# Fitting a nanobody to a DUF5071 protein

The surface our binder covers is a mostly helical patch, with a little loop, on a DUF5071 domain-containing protein from Bacillales. The binder is a nanobody of 117 residues. Every structure and binding outcome here is a computed prediction, and none comes from an experiment.

Here is the target: MDHLREYLPKDKHDFESVAVLKGLEREKITELIPNLLEWLRDMNWPIAAEIARLLLRYPEEVIPHLWMVLRSGDEIWKYWCLEYLVGELPRIHFLVFKEELERIANQPTRGEELEEVHSAARRVLEFFGTN

And here is the starting nanobody: QVQLVESGGGLVQSGDSLRLSCTASGRSVSGFILGWYRQAPGKRRELVADIFDPSLINYADSVKGRFTISRDNTKDTVYLQMNSLKPEDTAVYYCNALDLLTGARYWGKGTQVTVSS

Computed backbone of the complex, before any changes:
Amino acid sequence: MDHLREYLPKDKHDFESVAVLKGLEREKITELIPNLLEWLRDMNWPIAAEIARLLLRYPEEVIPHLWMVLRSGDEIWKYWCLEYLVGELPRIHFLVFKEELERIANQPTRGEELEEVHSAARRVLEFFGTN
Amino acid sequence: QVQLVESGGGLVQSGDSLRLSCTASGRSVSGFILGWYRQAPGKRRELVADIFDPSLINYADSVKGRFTISRDNTKDTVYLQMNSLKPEDTAVYYCNALDLLTGARYWGKGTQVTVSS
């Protein structure tokens, strides 16, 4: 793990590190997933969209980490992960999140309501054809 | 198909400890989230703790610092160590397994924990 930290972006403009990450072996990328997800805390960061696209190459490995994000207290992070990752997963994997998305959409916590996480959850549910 | 069997419940006094165990059978649950939920009379079932691996653990605020969840994938077993028990912890405790690839969810029958003052 520690030797892999050298591959992580150094700042929000470090597209060179993102380009290197795109060429890394699956084993190395999957160990870095928790660190890469940190960049989705603010999708206004220039490299964040590229990192989201990178993570989507590994949907099965990202799922446990996304599940834990949805259970965190960071509602802005939840919002962006719903918009850029959960909503882009293959349909078979969406079913893992369906019950939690329904909870957020219908019974949001106050923080989820204030940060519009319930609206993002509704958009994902509608995209996959769930009413 | 996964079958979950809980054990370790009982009647204890405030301040005591209990250790719950839940063993899965039917298929391996190594790729699942395993967890513990509880339901007190007249209340909704609530999450107590769940675990994917030692780096991905979640606890309810009411139990943080007192309860510890762990798992042993070689035995397909999840544990809940409950320390400093309070009367408010009185509930039926249910084991849960969630298959992160299919969304299939399995529940145990529950084990009663009763904490007297």
């Amino acid at each position: 793990m520690d030797h892999l930290r050298e591959y992580l972006p150094k700042d929000k403009h470090d597209f060179e590190s993102v380009a290197v990450l795109k060429g890394l072996e699956r084993e190395k990328i999957t160990e870095l997933i928790p660190n890469l997800l940190e960049w989705l805390r603010d999708m206004n960061w220039p490299i964040a969209a590229e990192i989201a696209r990178l993570l989507l190459r590994y949907p099965e490995e990202v799922i446990p980490h996304l599940w834990m994000v949805l259970r965190s207290g960071d509602e802005i992070w939840k919002y962006w992960c719903l918009e850029y990752l959960v909503g882009e997963l293959p349909r078979i994997h969406f079913l893992v999140f369906k019950e939690e998305l329904e909870r957020i959409a219908n019974q949001p916590t106050r923080g989820e309501e204030l940060e519009e996480v319930h609206s993002a959850a509704r958009r994902v549910l509608e995209f996959f054809g769930t009413n | 198909q996964v079958q979950l069997v809980e054990s370790g419940g009982g009647l204890v006094q405030s301040g005591d400890s209990l250790r719950l165990s839940c063993t899965a059978s039917g298929r391996s649950v190594s790729g699942f989230i395993l967890g513990w939920y509880r339901q007190a009379p007249g209340k909704r079932r609530e999450l107590v703790a769940d675990i994917f691996d030692p780096s991905l653990i979640n606890y309810a605020d009411s139990v943080k610092g007192r309860f510890t969840i762990s798992r042993d994938n070689t035995k397909d077993t999840v544990y809940l160590q409950m320390n400093s028990l309070k009367p408010e912890d009185t509930a039926v405790y249910y084991c849960n397994a969630l298959d992160l690839l299919t969304g299939a969810r399995y529940w145990g029958k529950g084990t009663q924990v009763t904490v007297s003052s």

Numbering runs sequentially along each chain, without an antibody scheme. Every swap is in the binder, and each candidate builds on the current lead. Initially that is the starting nanobody, which has no reliable placement on the target.

1. We begin with I33V in CDR1 and L100M in CDR3, a variant predicted to bind the target better. The nanobody now settles into place, with V33 against target W67 and M100 against target P64, W67 and V96. Flexible methionine plausibly suits that nonpolar patch, though we cannot separate the swaps. Both carry forward.

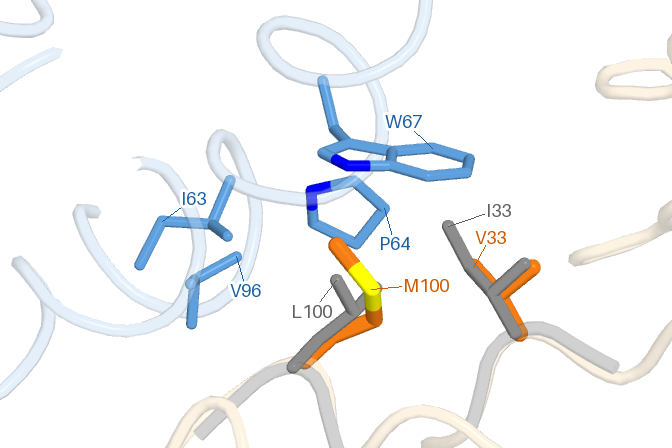
L100M and I33V by target I63, P64, W67 and V96, with old side chains gray, new ones orange and target residues blue. Dashes in these pictures mark polar contacts in a single prediction; the discussion ignores those that don't recur across predictions.

2. With D50W and L56Y in CDR2, the candidate is predicted to perform far worse than the current lead. D50 had a salt bridge to target R71 and touched target W67, while L56 lay against target P64, H65 and M68. The variant has no dependable pose, perhaps through lost charge pairing or added bulk. We keep neither swap.

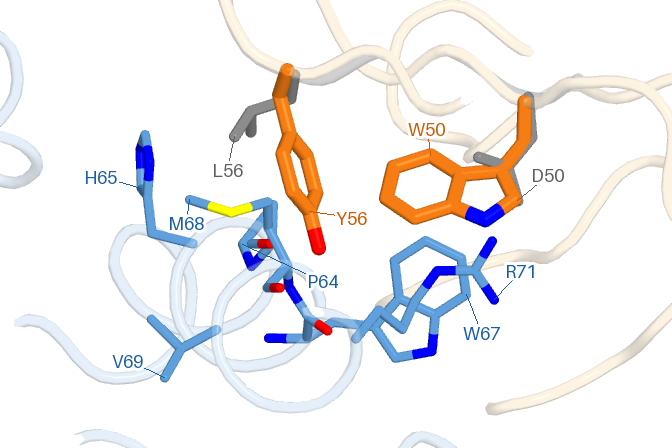
L56Y and D50W overlaid on the earlier pose, with target P64, H65, W67, M68, V69 and R71.

3. Following M100P and L101Y in CDR3, predicted binding is enhanced. Proline gives up methionine's packing on target W67 and V96, keeps P64, and adds a backbone hydrogen bond to W67. L101 touched target E60 and made a backbone hydrogen bond to target H93. Y101 instead bonds to the E60 backbone and rests on target E60, I63 and P64.

The pose shifts too: binder V33 and D50 move from target W67 to M68, binder L47 reaches target R71, and binder L56 leaves target P64. A stiffer loop presenting a broad ring may fit this helix better. Both swaps stay.

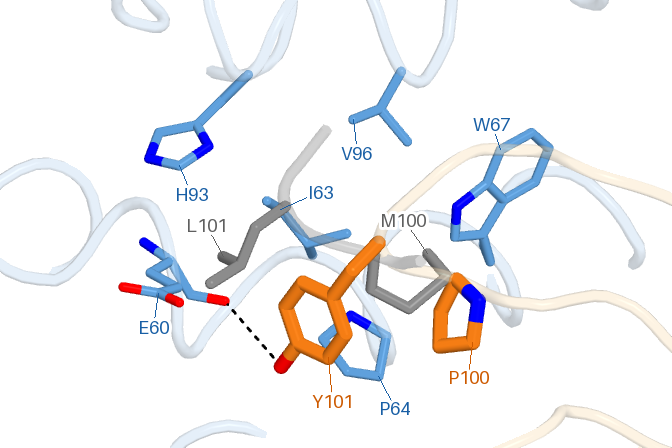
L101Y and M100P with target E60, I63, P64, W67, H93 and V96.

4. Given L98Y in CDR3, the variant is expected to fall far short of the current lead. Leucine sat against target W67 and R71, and with tyrosine no clear binding mode emerges. The ring is probably too large for that space, so L98 stays.

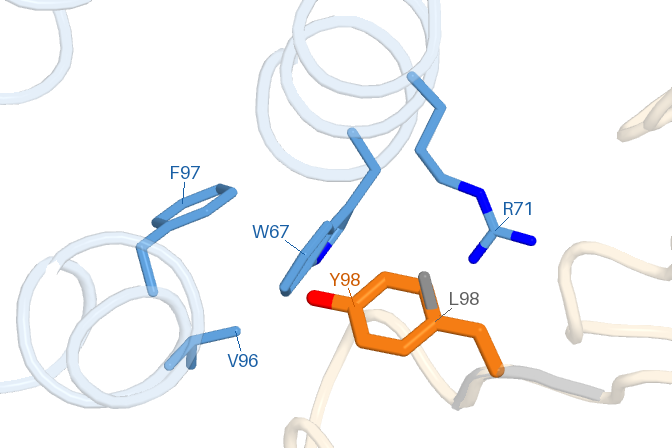
L98Y overlaid on the earlier pose, with target W67, R71, V96 and F97.

5. The V33I variant, restoring the original CDR1 residue, is predicted to bind better. Valine reached only target M68, whereas isoleucine spans W67 and M68. Its extra carbon seems to fill a small hydrophobic gap in the shifted pose. This becomes the current lead.

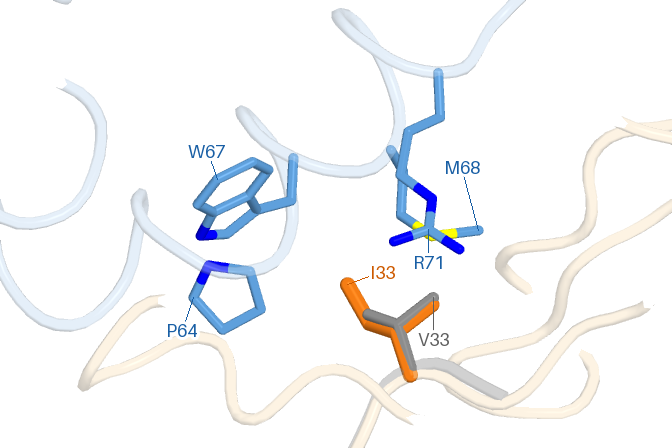
V33I with target P64, W67, M68 and R71.

6. The candidate with P100M and Y101H in CDR3 is computed to perform far worse than the current lead. Methionine spreads over target I63, P64, W67 and V96, but the backbone hydrogen bond to W67 disappears. Histidine only grazes target E60 and H93, losing tyrosine's hydrogen bond and packing.

Binder N96 and L98 also let go of target R71, and binder N58 of target S72. New links from binder R44 and R105 to target Q107 and E99 apparently cannot compensate. We drop both swaps.

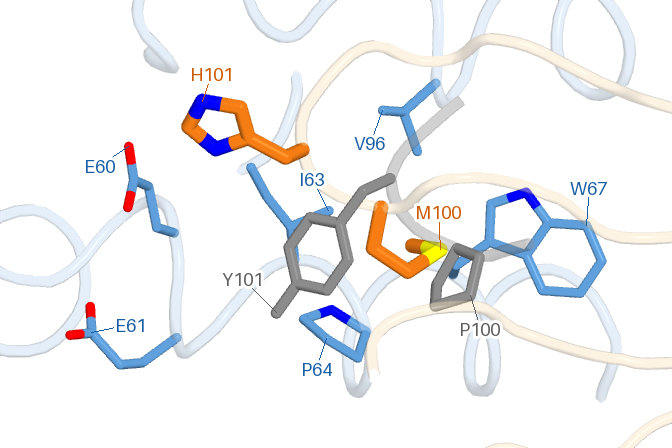
P100M and Y101H with target E60, E61, I63, P64, W67 and V96.

7. After R105Q in CDR3, modelled binding is enhanced. Arginine formed a salt bridge with target E100 but also held a positive charge near target R71. Neutral glutamine hydrogen bonds to R71 instead. Relieving that repulsion likely outweighs losing the bridge, and Q105 carries forward.

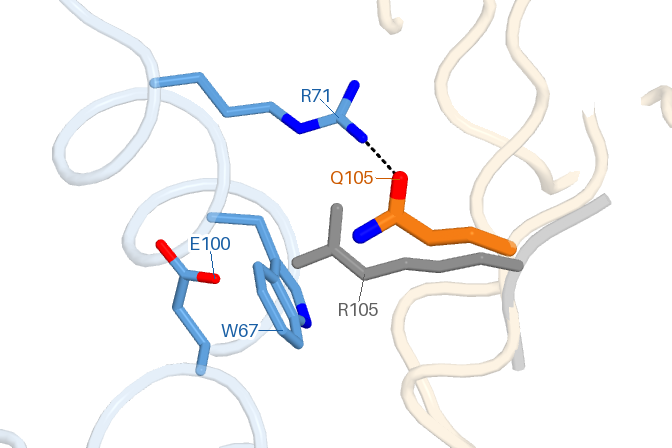
R105Q with target W67, R71 and E100.

8. Given N58L in CDR2 and P100Y in CDR3, we expect binding far below that of the current lead. Leucine still touches target S72 but cannot make asparagine's hydrogen bond to the target M68 backbone. Y100 retains proline's contacts and adds packing on target W67, yet neighbouring binder Y101 loses its bond to the target E60 backbone. Those missing bonds may explain the drop. Neither swap stays.

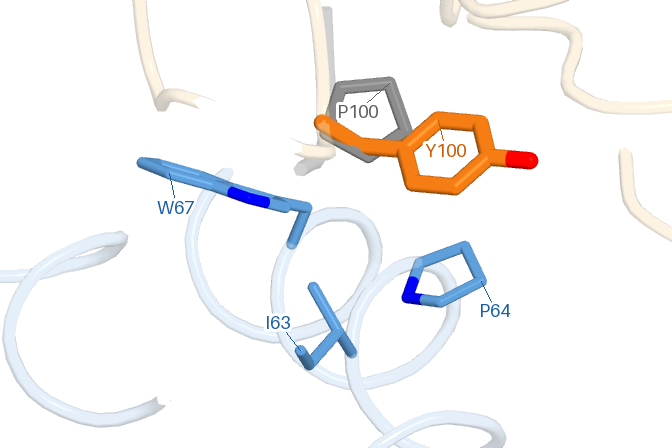
P100Y with target I63, P64 and W67.

9. The variant with I33M in CDR1 and D50Y in CDR2 is predicted to bind far worse. I33 covered target W67 and M68, and D50 lay against target M68 and R71, pairing with the arginine's charge. Now the nanobody cannot be placed with confidence. The salt bridge is again a suspect, although again a second swap clouds the reading. The current lead stands.

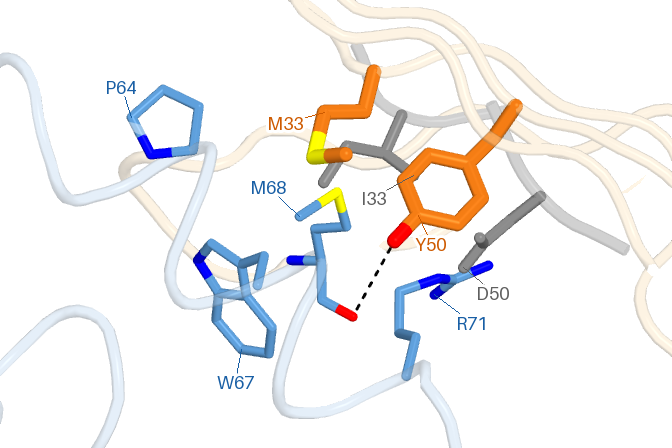
I33M and D50Y with target P64, W67, M68 and R71.

10. With S55M in CDR2, the candidate is predicted to perform on par with the current lead. Neither serine nor methionine makes lasting contact with the target, which is presumably why little changes. We keep serine.

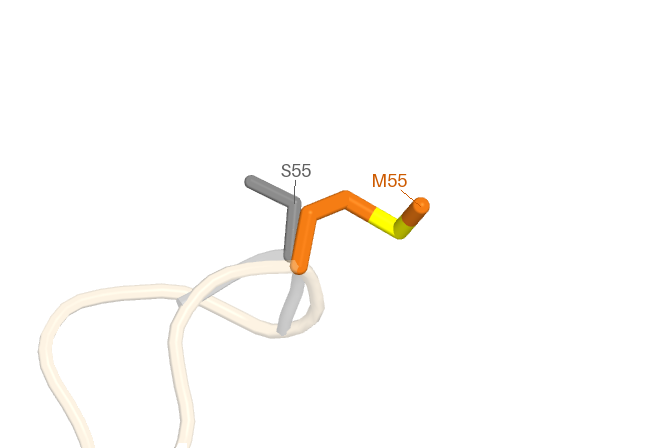
S55M, with no target residue near enough to draw.

11. Following F52I in CDR2 and N96Q in CDR3, computed binding is reduced. Position 52 still meets target P64 and M68, and position 96 still hydrogen bonds to target R71, so the direct contacts do not explain it. The cost may lie nearby, where binder L56 trades target H65 and M68 for P34, and binder Q105 releases target R71. We set both aside.

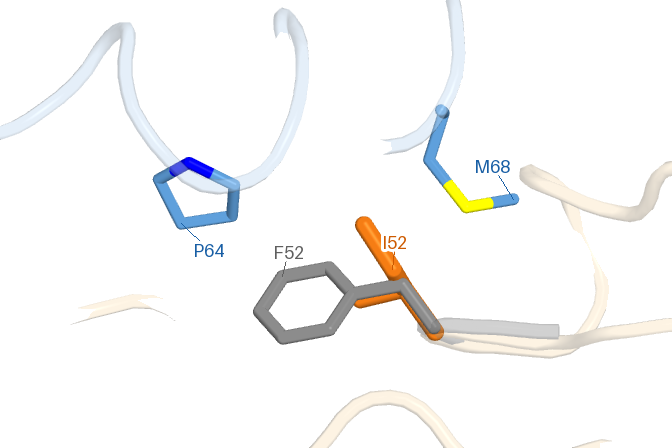
F52I with target P64 and M68.

12. Given L98V in CDR3, the variant is expected to trail the current lead by a wide margin. Valine keeps target W67 but no longer reaches R71. Binder L47 and Q105 also lose that arginine, although binder Y37 gains it. Hydrophobicity without leucine's reach seems insufficient, so L98 remains.

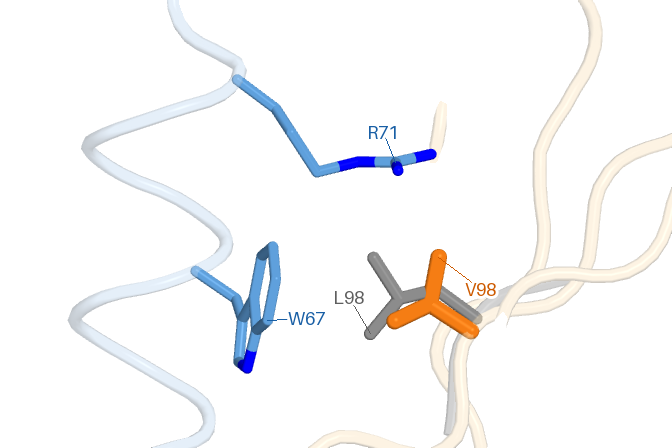
L98V with target W67 and R71.

13. The variant with L56E in CDR2 and A104K in CDR3 is predicted to bind better. L56 lay on target H65 and M68, while glutamate lies on target P34 and H65 and hydrogen bonds to the histidine. Binder Y37 and F52 gain packing on target R71 and H65 respectively, and binder Q105 loses its bond to R71.

Position 104 has no persistent contact either way, which makes E56 the likelier contributor, though it is not tested alone. Both swaps carry forward.

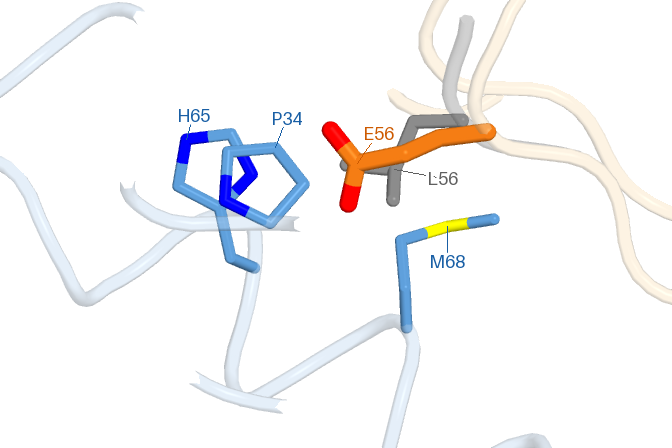
L56E with target P34, H65 and M68.

14. With N58Y in CDR2 and Y101N in CDR3, the candidate is modelled as performing worse than the current lead. Position 58 exchanges its bond to the target M68 backbone and its contact with S72 for packing on target M68 and W77. N101 merely brushes target V96, abandoning E60, I63 and P64. The new packing probably cannot repay these losses, and we discard the pair.

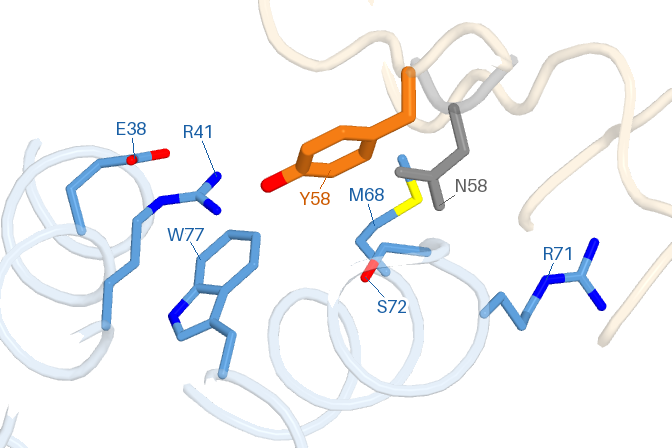
N58Y with target E38, R41, M68, R71, S72 and W77.

15. After L98S in CDR3, predicted binding is reduced. Serine hydrogen bonds to target R71 but gives up leucine's packing on W67 and R71, and binder Y37 loses its hold on that arginine. A polar bond appears to be only a partial substitute for filling the space. We retain leucine.

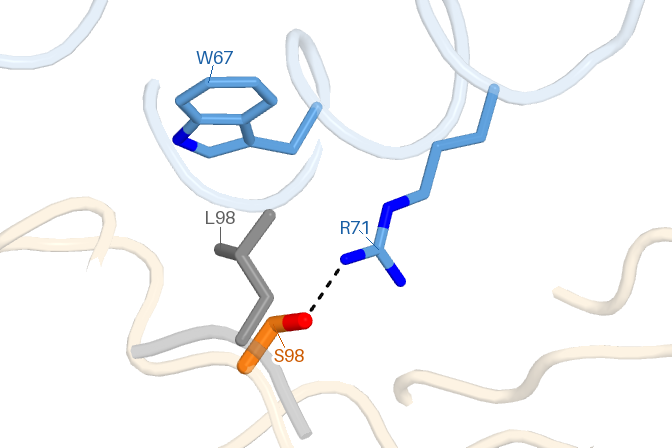
L98S with target W67 and R71.

16. Given I33W in CDR1 and I57F in CDR2, the variant is expected to fall far short of the current lead. Tryptophan keeps target W67 and M68 and adds a hydrogen bond to the target P64 backbone, while position 57 only skims M68 before and after. However, binder D50 and F52 both lose target M68, suggesting that added bulk displaces them. Neither swap is kept.

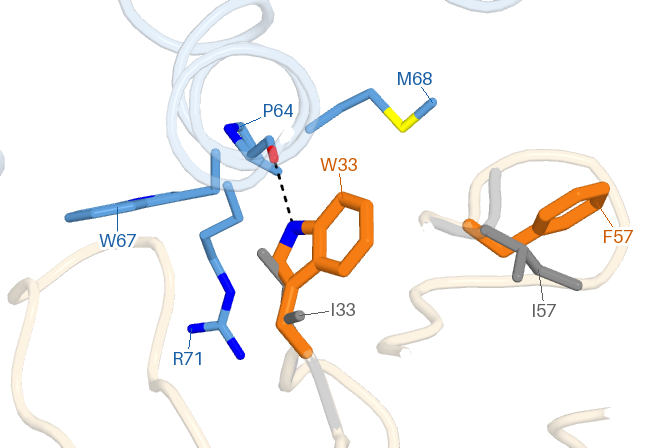
I33W and I57F with target P64, W67, M68 and R71.

The best design overall is candidate 13, which has a confidently modelled interface and is predicted to bind far better than the start. It carries L56E, L100P, L101Y, A104K and R105Q, with isoleucine restored at 33.

Its sequence is: QVQLVESGGGLVQSGDSLRLSCTASGRSVSGFILGWYRQAPGKRRELVADIFDPSEINYADSVKGRFTISRDNTKDTVYLQMNSLKPEDTAVYYCNALDPYTGKQYWGKGTQVTVSS

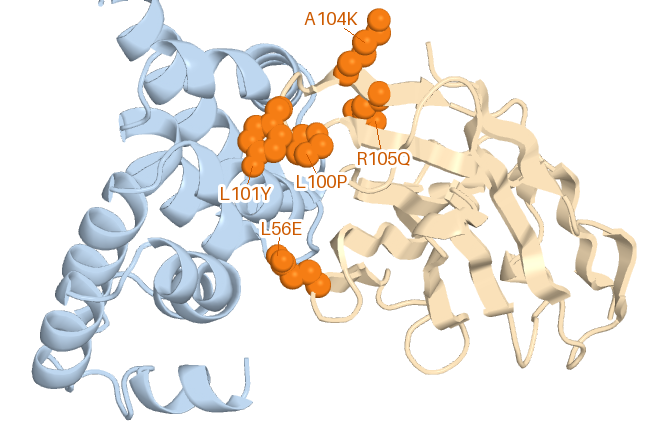
The final complex, with the target pale blue, the binder pale orange and side chains that differ from the start as orange spheres.

So what does this target want? The predictions favor closely fitted nonpolar side chains over its P64, W67 and M68, supplied by binder I33, F52, L98 and P100. Around target R71, they favor acidic D50 and hydrogen bonds from Y37 and N96 on the binder, with packing from L47 and neutral glutamine over arginine at 105. They also favor hydrogen bonds from binder N58 and Y101 to the target backbone, from the binder P100 backbone to target W67, and probably from binder E56 to target H65.

They argue against positive charge near target R71, and against replacing binder L98 with a larger, shorter or polar side chain. More tentatively, since those swaps come in pairs, they disfavor aromatic rings at binder positions 33, 50 and 100, and giving up N58 or Y101.